Mutating a helical minibinder against a Bacteroidota NUDIX hydrolase

Target sequence: MNKVKEVFGNKVRIRASGLCFKEDAILLIKHNIGGQYLWAPPGGGVEFGESIDQTIIREFKEETSLNVKPGHFLFFNEFINKPLHAIELFYKINSFKGELAIGIDTELKEYKIIEDVDFFTQSQISNLPPDQLHTILKICNNPIELLHIRGQLK

Starting binder sequence: DDDEEDEEEDSKRRFVKAMANLDGDEDLPEEFIEELVEIFEKLLEKMPLILENQGPEDEEEMEKKFEKMMKNVKKIIKKVVERYKKEKKKKK

Computed backbone of the complex, before any changes:
């Protein structure tokens, strides 16, 4: 029995993520579920009835404690490896307010599903394990270059 | 239209109850079941993100990673239920 198909099959999932910079450093979250780690920009699934801007604002608050203003659309990536099918939308973050901290969702913080959140320069990213980096962090040598990508990643 | 959403919600409720090992037929309030489903959905949103960016090469590797993550999710759900039951006992 294919358990991934039972949970995630028969639908296309849409995520919305924000590329948020402090100078040349990009905001990243370290995810951990069952010893599987991933550094990625903040974001999450788009829910029925919620706009993409609302999704990004909600996810940034939940994950980073920051209040953000989403900017314009940059690019998207489509992932297909059955039974998984996802579209991940990336938006610029125009501004943010507040003190950066792992968000107040006690289950995600208490059980260390989100282990860390910080701004990372190119140099700092190069010191992270490559098998724990979101694919977009491997496209460009300097993450600030992501702000200039448009359309579908190929 | 609404029928597909209702079936999905029922499936999620059954899945959460199974993971929390609620086969003892305890009458948990509907509000708490909904809270468990919300926690489960948050955890499930993170799992495919990890899989999609770690690039498992075949179906077997993907299933192994999924099983590791699901074990962690099951433990979390069980702890949330245990904490709820302890707090109910304290109030009574």
């Amino acid at each position: 029995m294919n358990k991934v198909k039972e949970v995630f099959g028969n639908k296309v999932r849409i995520r919305a993520s924000g590329l948020c910079f402090k100078e040349d450093a990009i905001l990243l979250i370290k995810h951990n579920i069952g010893g599987q780690y991933l550094w990625a920009p903040p974001g999450g699934g788009v829910e029925f009835g919620e706009s993409i801007d609302q999704t990004i604002i909600r996810e940034f608050k939940e994950e980073t404690s920051l209040n953000v203003k989403p900017g314009h659309f940059l690019f998207f990536n489509e992932f297909i490896n059955k039974p998984l099918h996802a579209i991940e939308l990336f938006y610029k973050i125009n501004s943010f307010k507040g003190e950066l901290a792992i968000g107040i969702d006690t289950e995600l913080k208490e059980y260390k599903i989100i282990e860390d959140v910080d701004f990372f320069t190119q140099s700092q990213i190069s010191n992270l394990p490559p098998d724990q980096l979101h694919t977009i962090l491997k496209i460009c040598n300097n993450p600030i270059e992501l702000l200039h990508i448009r359309g579908q990643l190929k | 239209d609404d029928d597909e959403e209702d079936e999905e919600e029922d499936s999620k409720r059954r899945f959460v109850k199974a993971m929390a090992n609620l086969d003892g037929d305890e009458d948990l309030p509907e509000e708490f079941i909904e809270e468990l489903v919300e926690i489960f959905e948050k955890l499930l949103e993170k799992m495919p993100l990890i899989l999609e960016n770690q690039g498992p090469e075949d179906e077997e590797e993907m299933e192994k990673k999924f099983e590791k993550m699901m074990k962690n999710v099951k433990k979390i759900i069980k702890k949330v239920v245990e904490r709820y039951k302890k707090e109910k006992k304290k109030k009574k």

The target is a NUDIX hydrolase from Bacteroidota, possibly a single domain of the protein. Its site includes a helix bearing Val4, Val7 and Phe8, strands carrying Arg13, Arg15, His31, Ile33, Leu38, Phe79 and Leu84, and a stretch from Asp105 to Ile113. The 92-residue binder meets it mainly with its second and third helices. All structures are computed, and every verdict on binding comes from a prediction, not a measurement. Each trial mutates the reference, meaning the best binder so far.

Trial 1 makes K46R, M47A and E67N. In the starting binder, Lys46 touches target His31 and pairs with target Glu63, Met47 rests on target Ile33, and Glu67 pairs with target Lys3. Predicted stability is essentially unchanged, and the reference stays. Arg46 keeps the salt bridge and hydrogen-bonds to target His31, while Ala47 and Asn67 only graze their former partners. Gains and losses may cancel.

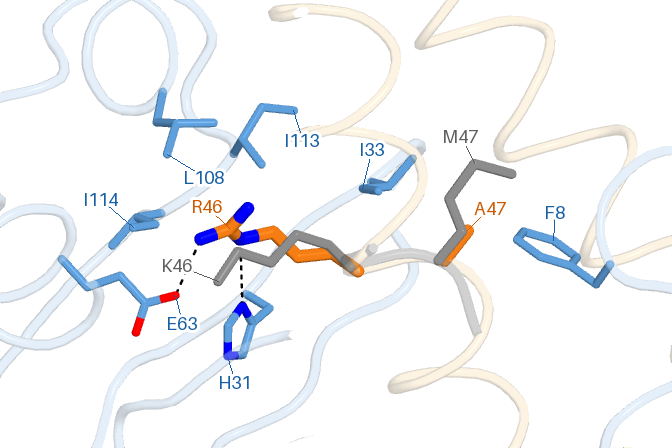
K46R and M47A near target His31, Ile33 and Glu63, with old side chains gray, new ones orange and target residues blue. Dashes in these pictures mark polar contacts in a single prediction; the text follows the consensus of the predictions, so the two can differ.

Trial 2 makes L44Q and L49H in the second helix. Leu44 lies against target Val7 and Phe8, and Leu49 against target Arg15, His31 and Leu38. The pair is predicted to stabilize the complex and becomes the reference. Both new residues retain that packing and add hydrogen bonds, Gln44 to the backbone of target Val7 and His49 to target Arg15. Polar groups probably suit these partly polar surroundings, though neither mutation is tested alone.

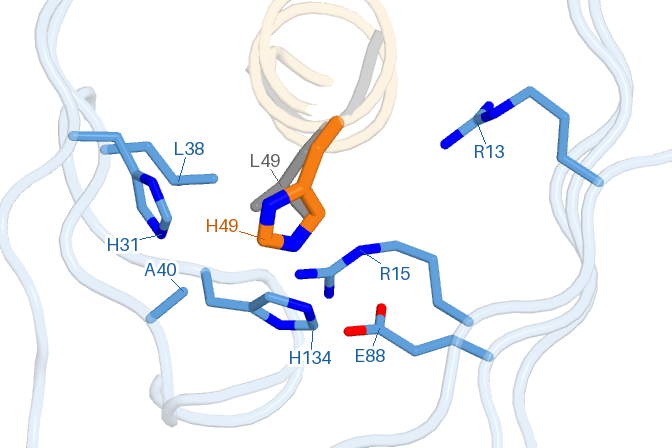
L49H among target Arg15, His31, Leu38 and Glu88.

Trial 3 makes E52Y and E67L. Glu52 forms a salt bridge with target Arg13 and packs against target Phe79 and Leu84; Glu67 now has no lasting contact. The prediction is a less stable complex, so both are dropped. Tyr52 touches target Phe79 and Ala86 but loses Arg13 and Leu84, and Leu67 finds no partner. The ring may fit this spot poorly, although a cost from Leu67 cannot be excluded.

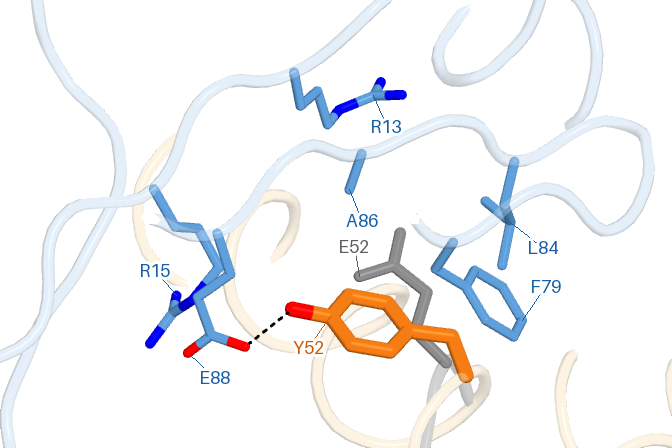
E52Y beside target Arg13, Phe79, Leu84 and Ala86.

Trial 4 makes K42W, M62K and M69Y. Lys42 pairs with target Glu62 and touches target Leu108. In the third helix, Met62 covers target Phe79, Asn81 and Leu84, and Met69 covers target Ile33 and Gln36. Together they are predicted to destabilize the complex greatly and are discarded. The binder shifts position: Trp42 touches target Leu108 and Ile113 without a salt bridge, Lys62 loses contact, and Tyr69 keeps only target Ile33. Added bulk and a charge facing a nonpolar patch are both plausible causes.

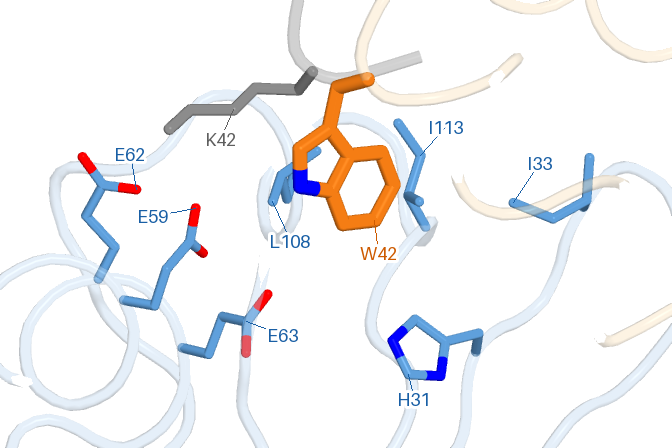
K42W near target Glu62, Leu108 and Ile113.

Trial 5 makes F15L, I39V and E45K. Phe15, in the first helix, sits on target Lys3, Val4 and Val7, and Ile39 on target Glu107 and Tyr111. Glu45 pairs with target Arg15 and hydrogen-bonds to the backbone of target Gly45. This set is predicted to destabilize the complex and is not kept. Leu15 loses contact, Val39 retains target Glu107, and Lys45 pairs with target Glu47 instead. The charge reversal is the likeliest cause, since it removes an acid from beside the target's arginines.

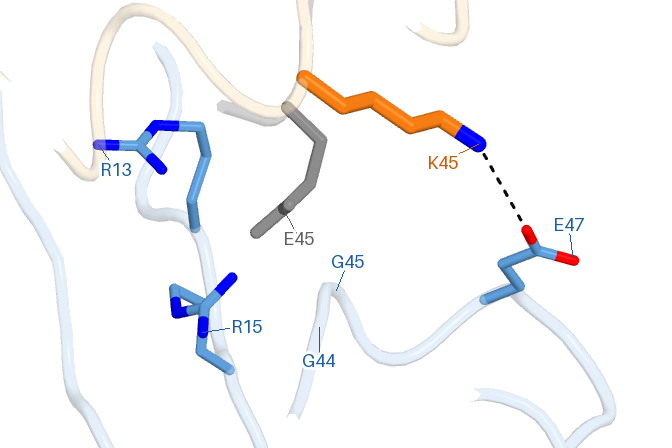
E45K with target Arg13, Arg15, Gly45 and Glu47.

Trial 6 makes I50D and V73T. Ile50 nestles against target His31, Ile33 and Leu38, and Val73 touches target Phe8. A large destabilization is predicted, and the reference stands. Asp50 hydrogen-bonds to target His31 but leaves Ile33, while Thr73 loses Phe8. The new bond probably cannot repay the lost nonpolar packing and the cost of stripping water from a carboxylate.

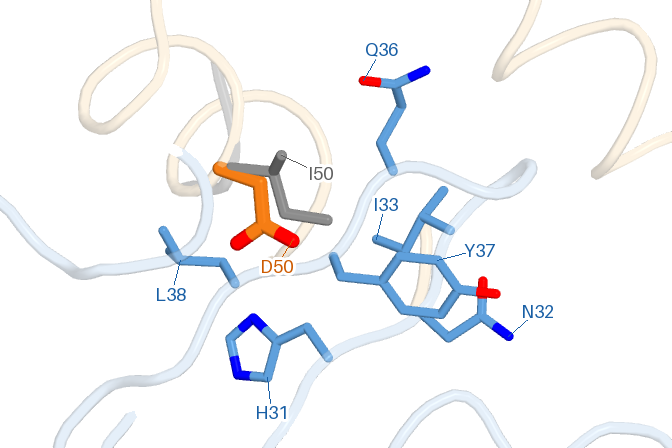
I50D against target His31, Ile33 and Leu38.

Trial 7 makes L43E and K79F. Leu43 packs against target Ile33 and Ile113, whereas Lys79 just brushes target Tyr111. The complex is predicted to be far less stable, and neither mutation is retained. The binder cannot be placed reliably, so its new contacts are unknown. A charge facing the target's isoleucines is the more likely problem, given how little Lys79 touches.

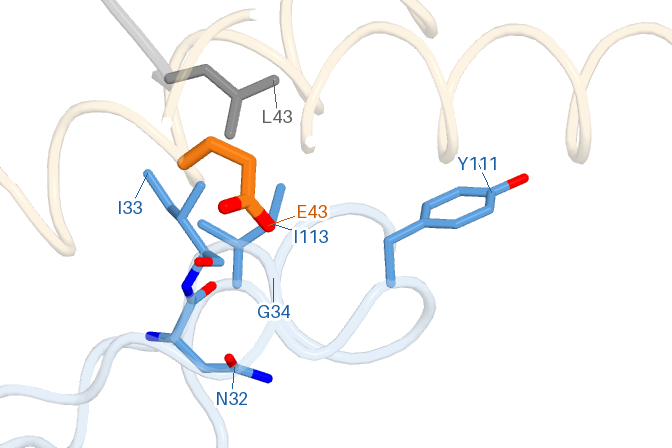
L43E, overlaid on the reference pose, near target Ile33, Tyr111 and Ile113.

Trial 8 makes I39N and Q44N. Ile39 contacts target Glu107 and Tyr111, and Gln44 reaches target Phe8 and the backbone of target Val7. These are predicted to destabilize the complex and are set aside. Asn39 holds no contact, and Asn44 keeps only target Phe8. Asparagine may be too polar for position 39, too short for position 44, or both.

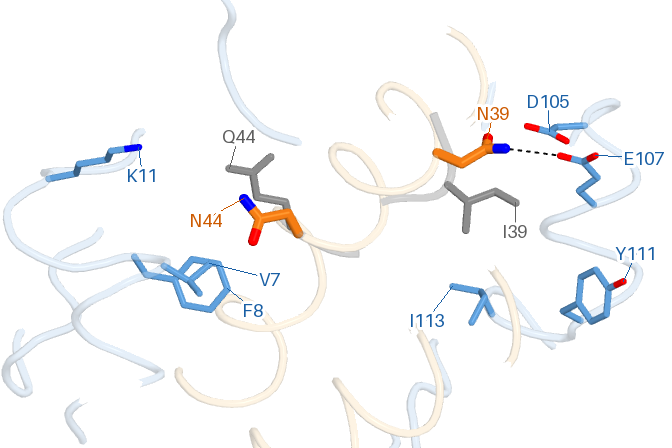
I39N and Q44N with target Val7, Phe8, Glu107 and Tyr111.

Trial 9 makes L43F, K79L and R83K. Leu43 touches target Ile33 and Ile113, Lys79 skims target Tyr111, and Arg83 pairs with target Glu110 and rests on Tyr111. Predicted stability holds about level, leaving the reference in place. Phe43 keeps the leucine's partners, Leu79 has none, and Lys83 scarcely reaches target Glu110. Set against trial 7, this suggests that position 43 needs nonpolar character but tolerates more bulk.

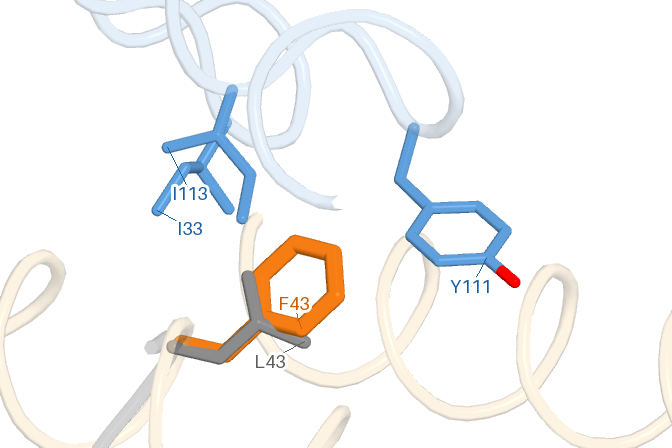
L43F beside target Ile33, Tyr111 and Ile113.

Trial 10 makes F15A, E35R and I39V. Phe15 lies on the target's first helix, Glu35 sits close to the like-charged target Glu107, and Ile39 touches target Glu107 and Tyr111. No clear change in stability is predicted, so the reference remains. Arg35 forms a salt bridge with target Glu107, Val39 still packs there, and Ala15 only grazes target Val4. The new bridge may offset lost packing, or this edge may matter little. The tolerance at positions 15 and 39 strengthens the case against E45K in trial 5.

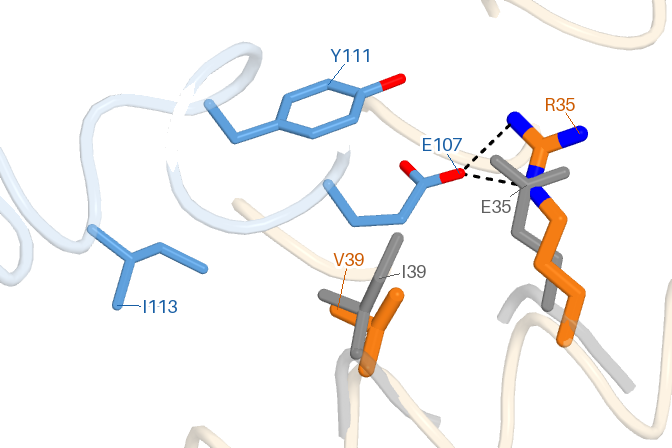
I39V and E35R near target Glu107 and Tyr111.

Trial 11 makes P48F, Q54H and P56I. Pro48, within the second helix, touches target Arg13 and Leu84; Gln54 hydrogen-bonds to target Gln36; and Pro56, in the following loop, has no lasting contact. The combination is predicted to stabilize the complex and becomes the reference. Phe48 keeps the proline's partners and adds target Val4. His54 packs against target Gln36 and hydrogen-bonds to the backbone of target Tyr37. The backbone of Ile56 hydrogen-bonds to target Asn81, perhaps using the amide hydrogen that proline lacks. Fuller packing and a more regular helix may also help, but the mutations cannot be credited separately.

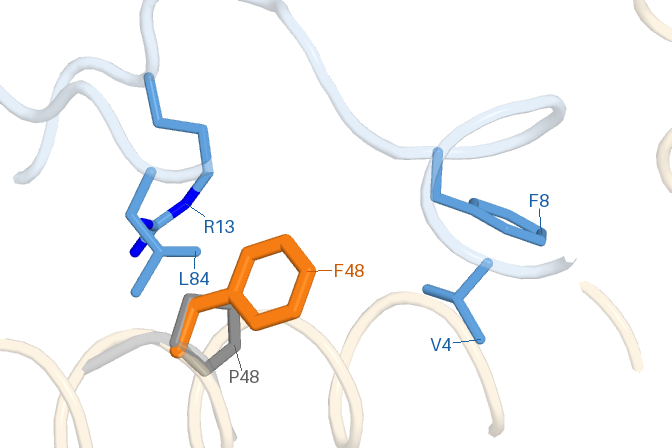
P48F among target Val4, Phe8, Arg13 and Leu84.

Trial 12 makes F15Q and K79E. Phe15 now covers target Lys3, Val4, Val7 and Phe8, and Lys79 rests on target Tyr111. The predicted effect is neutral, and neither is adopted. Gln15 merely brushes target Glu6 and Val7, while Glu79 still packs against target Tyr111. Despite its broad contact, Phe15 again appears dispensable, and the charge at position 79 seems unimportant.

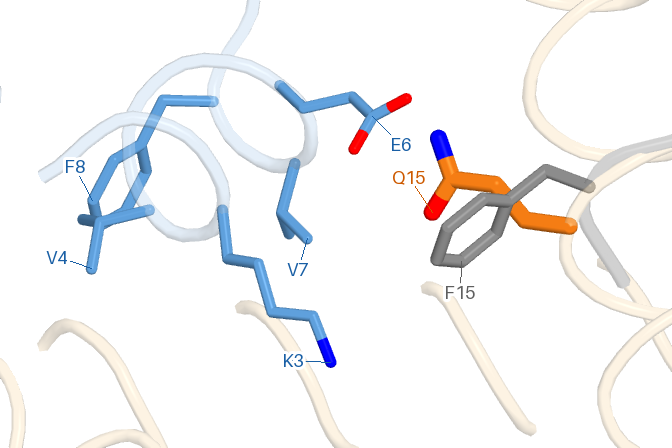
F15Q along target Lys3, Val4, Glu6, Val7 and Phe8.

Trial 13 makes D1N and E52L. Asp1 has no steady partner, while Glu52 pairs with target Arg13 and touches target Phe79 and Leu84. The complex is predicted to be about as stable as before, and the reference is kept. Asn1 remains free, and Leu52 preserves the packing without the salt bridge. That bridge therefore looks replaceable, and its loss alone is unlikely to explain trial 3.

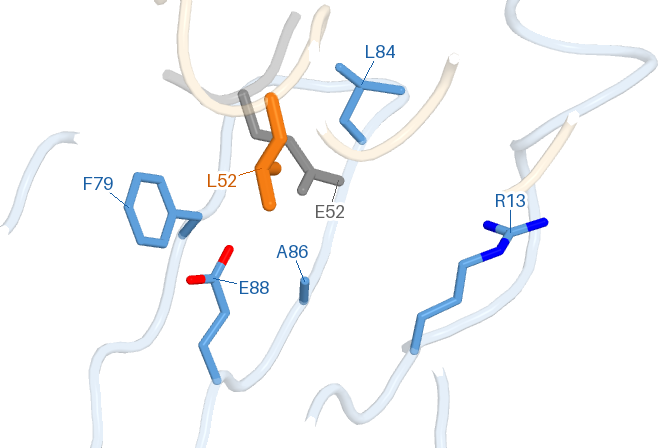
E52L with target Arg13, Phe79 and Leu84.

Trial 14 makes S11L, E52N and M69K. Ser11 lightly touches target Val7, Glu52 contacts target Arg13, Phe79 and Leu84, and Met69 lies on target Ile33 and Gln36. They are predicted to destabilize the complex sharply and are dropped. Leu11 makes no contact, Asn52 keeps only target Phe79, and Lys69 retains the methionine's partners while hydrogen-bonding to target Gln36. Asn52 offers neither glutamate's charge nor leucine's nonpolar surface, and Lys69 brings a charge near target Ile33; either could be responsible.

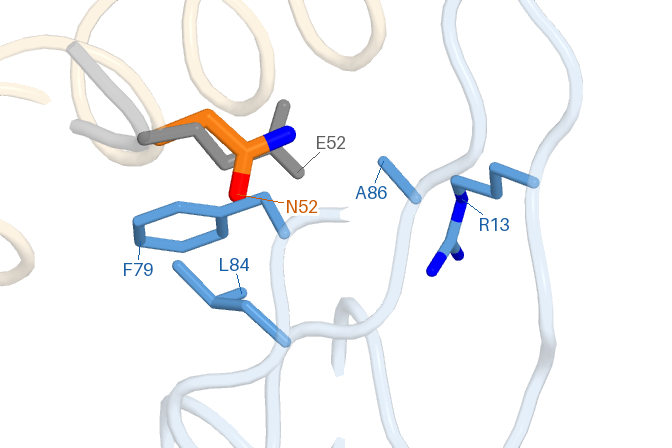
E52N near target Arg13, Phe79 and Leu84.

Trial 15 makes I39V, E52L and N72K. Ile39 touches target Glu107, Glu52 contacts target Arg13, Phe79 and Leu84, and Asn72 hydrogen-bonds to the backbone of target Gly34. Predicted stability barely moves, and the reference stays. Val39 keeps its partner, Leu52 packs against target Phe79 and Ala86, and Lys72 touches target Ile33 and Gly34 while bonding to the backbone of target Tyr111. These look like even exchanges. Leu52 is tolerated even without target Leu84, so contacts alone do not explain why the Tyr52 variant fares worse.

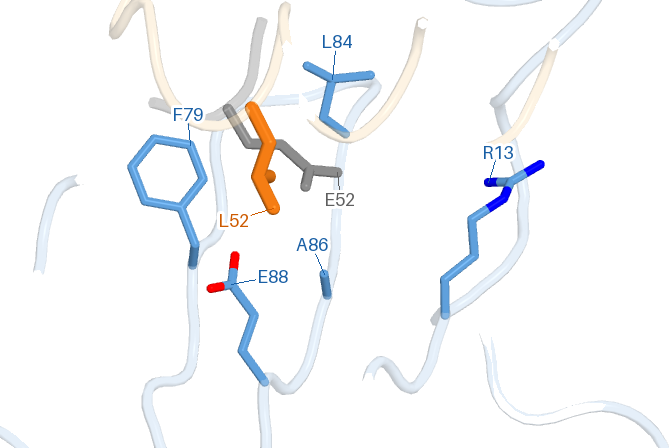
E52L beside target Arg13, Phe79, Leu84 and Ala86.

The best design overall is that of trial 11, carrying L44Q, P48F, L49H, Q54H and P56I. Its modelled interface is confident, and it is predicted to form a more stable complex than the starting binder.

Final binder sequence: DDDEEDEEEDSKRRFVKAMANLDGDEDLPEEFIEELVEIFEKLQEKMFHILENHGIEDEEEMEKKFEKMMKNVKKIIKKVVERYKKEKKKKK

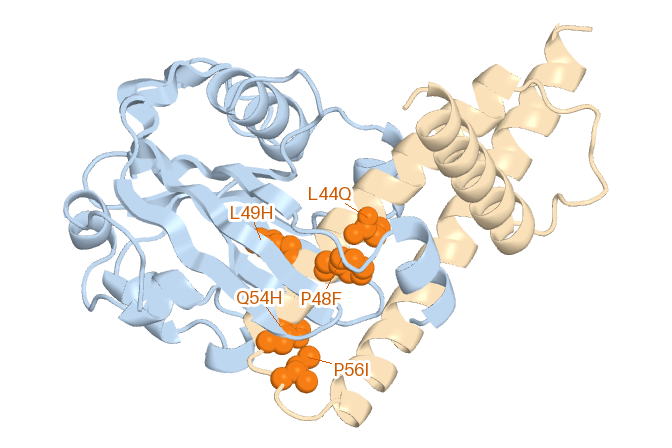
The final complex, with the target pale blue, the binder pale orange and side chains that differ from the start as orange spheres.

The predictions favor an interface centered on the binder's second helix, though every trial combines mutations and single-position lessons remain inferences. They favor nonpolar residues at binder position 43, against target Ile33 and Ile113, and at 50, against target Ile33 and Leu38. An acid at 45 suits target Arg13 and Arg15, and glutamate or leucine at 52 suits the surface around target Phe79. Gln44 with His49, and Phe48 with His54 and Ile56, are favored as groups that combine packing with hydrogen bonds. The binder's Lys42, Met62 and Met69 are safest left alone, while its positions 15 and 79 appear permissive and 39 accepts isoleucine or valine. The changes to avoid are a charge at 43, 50, 62 or 69, lysine at 45, asparagine at 39, 44 or 52, and large aromatics at 42, 52 or 69.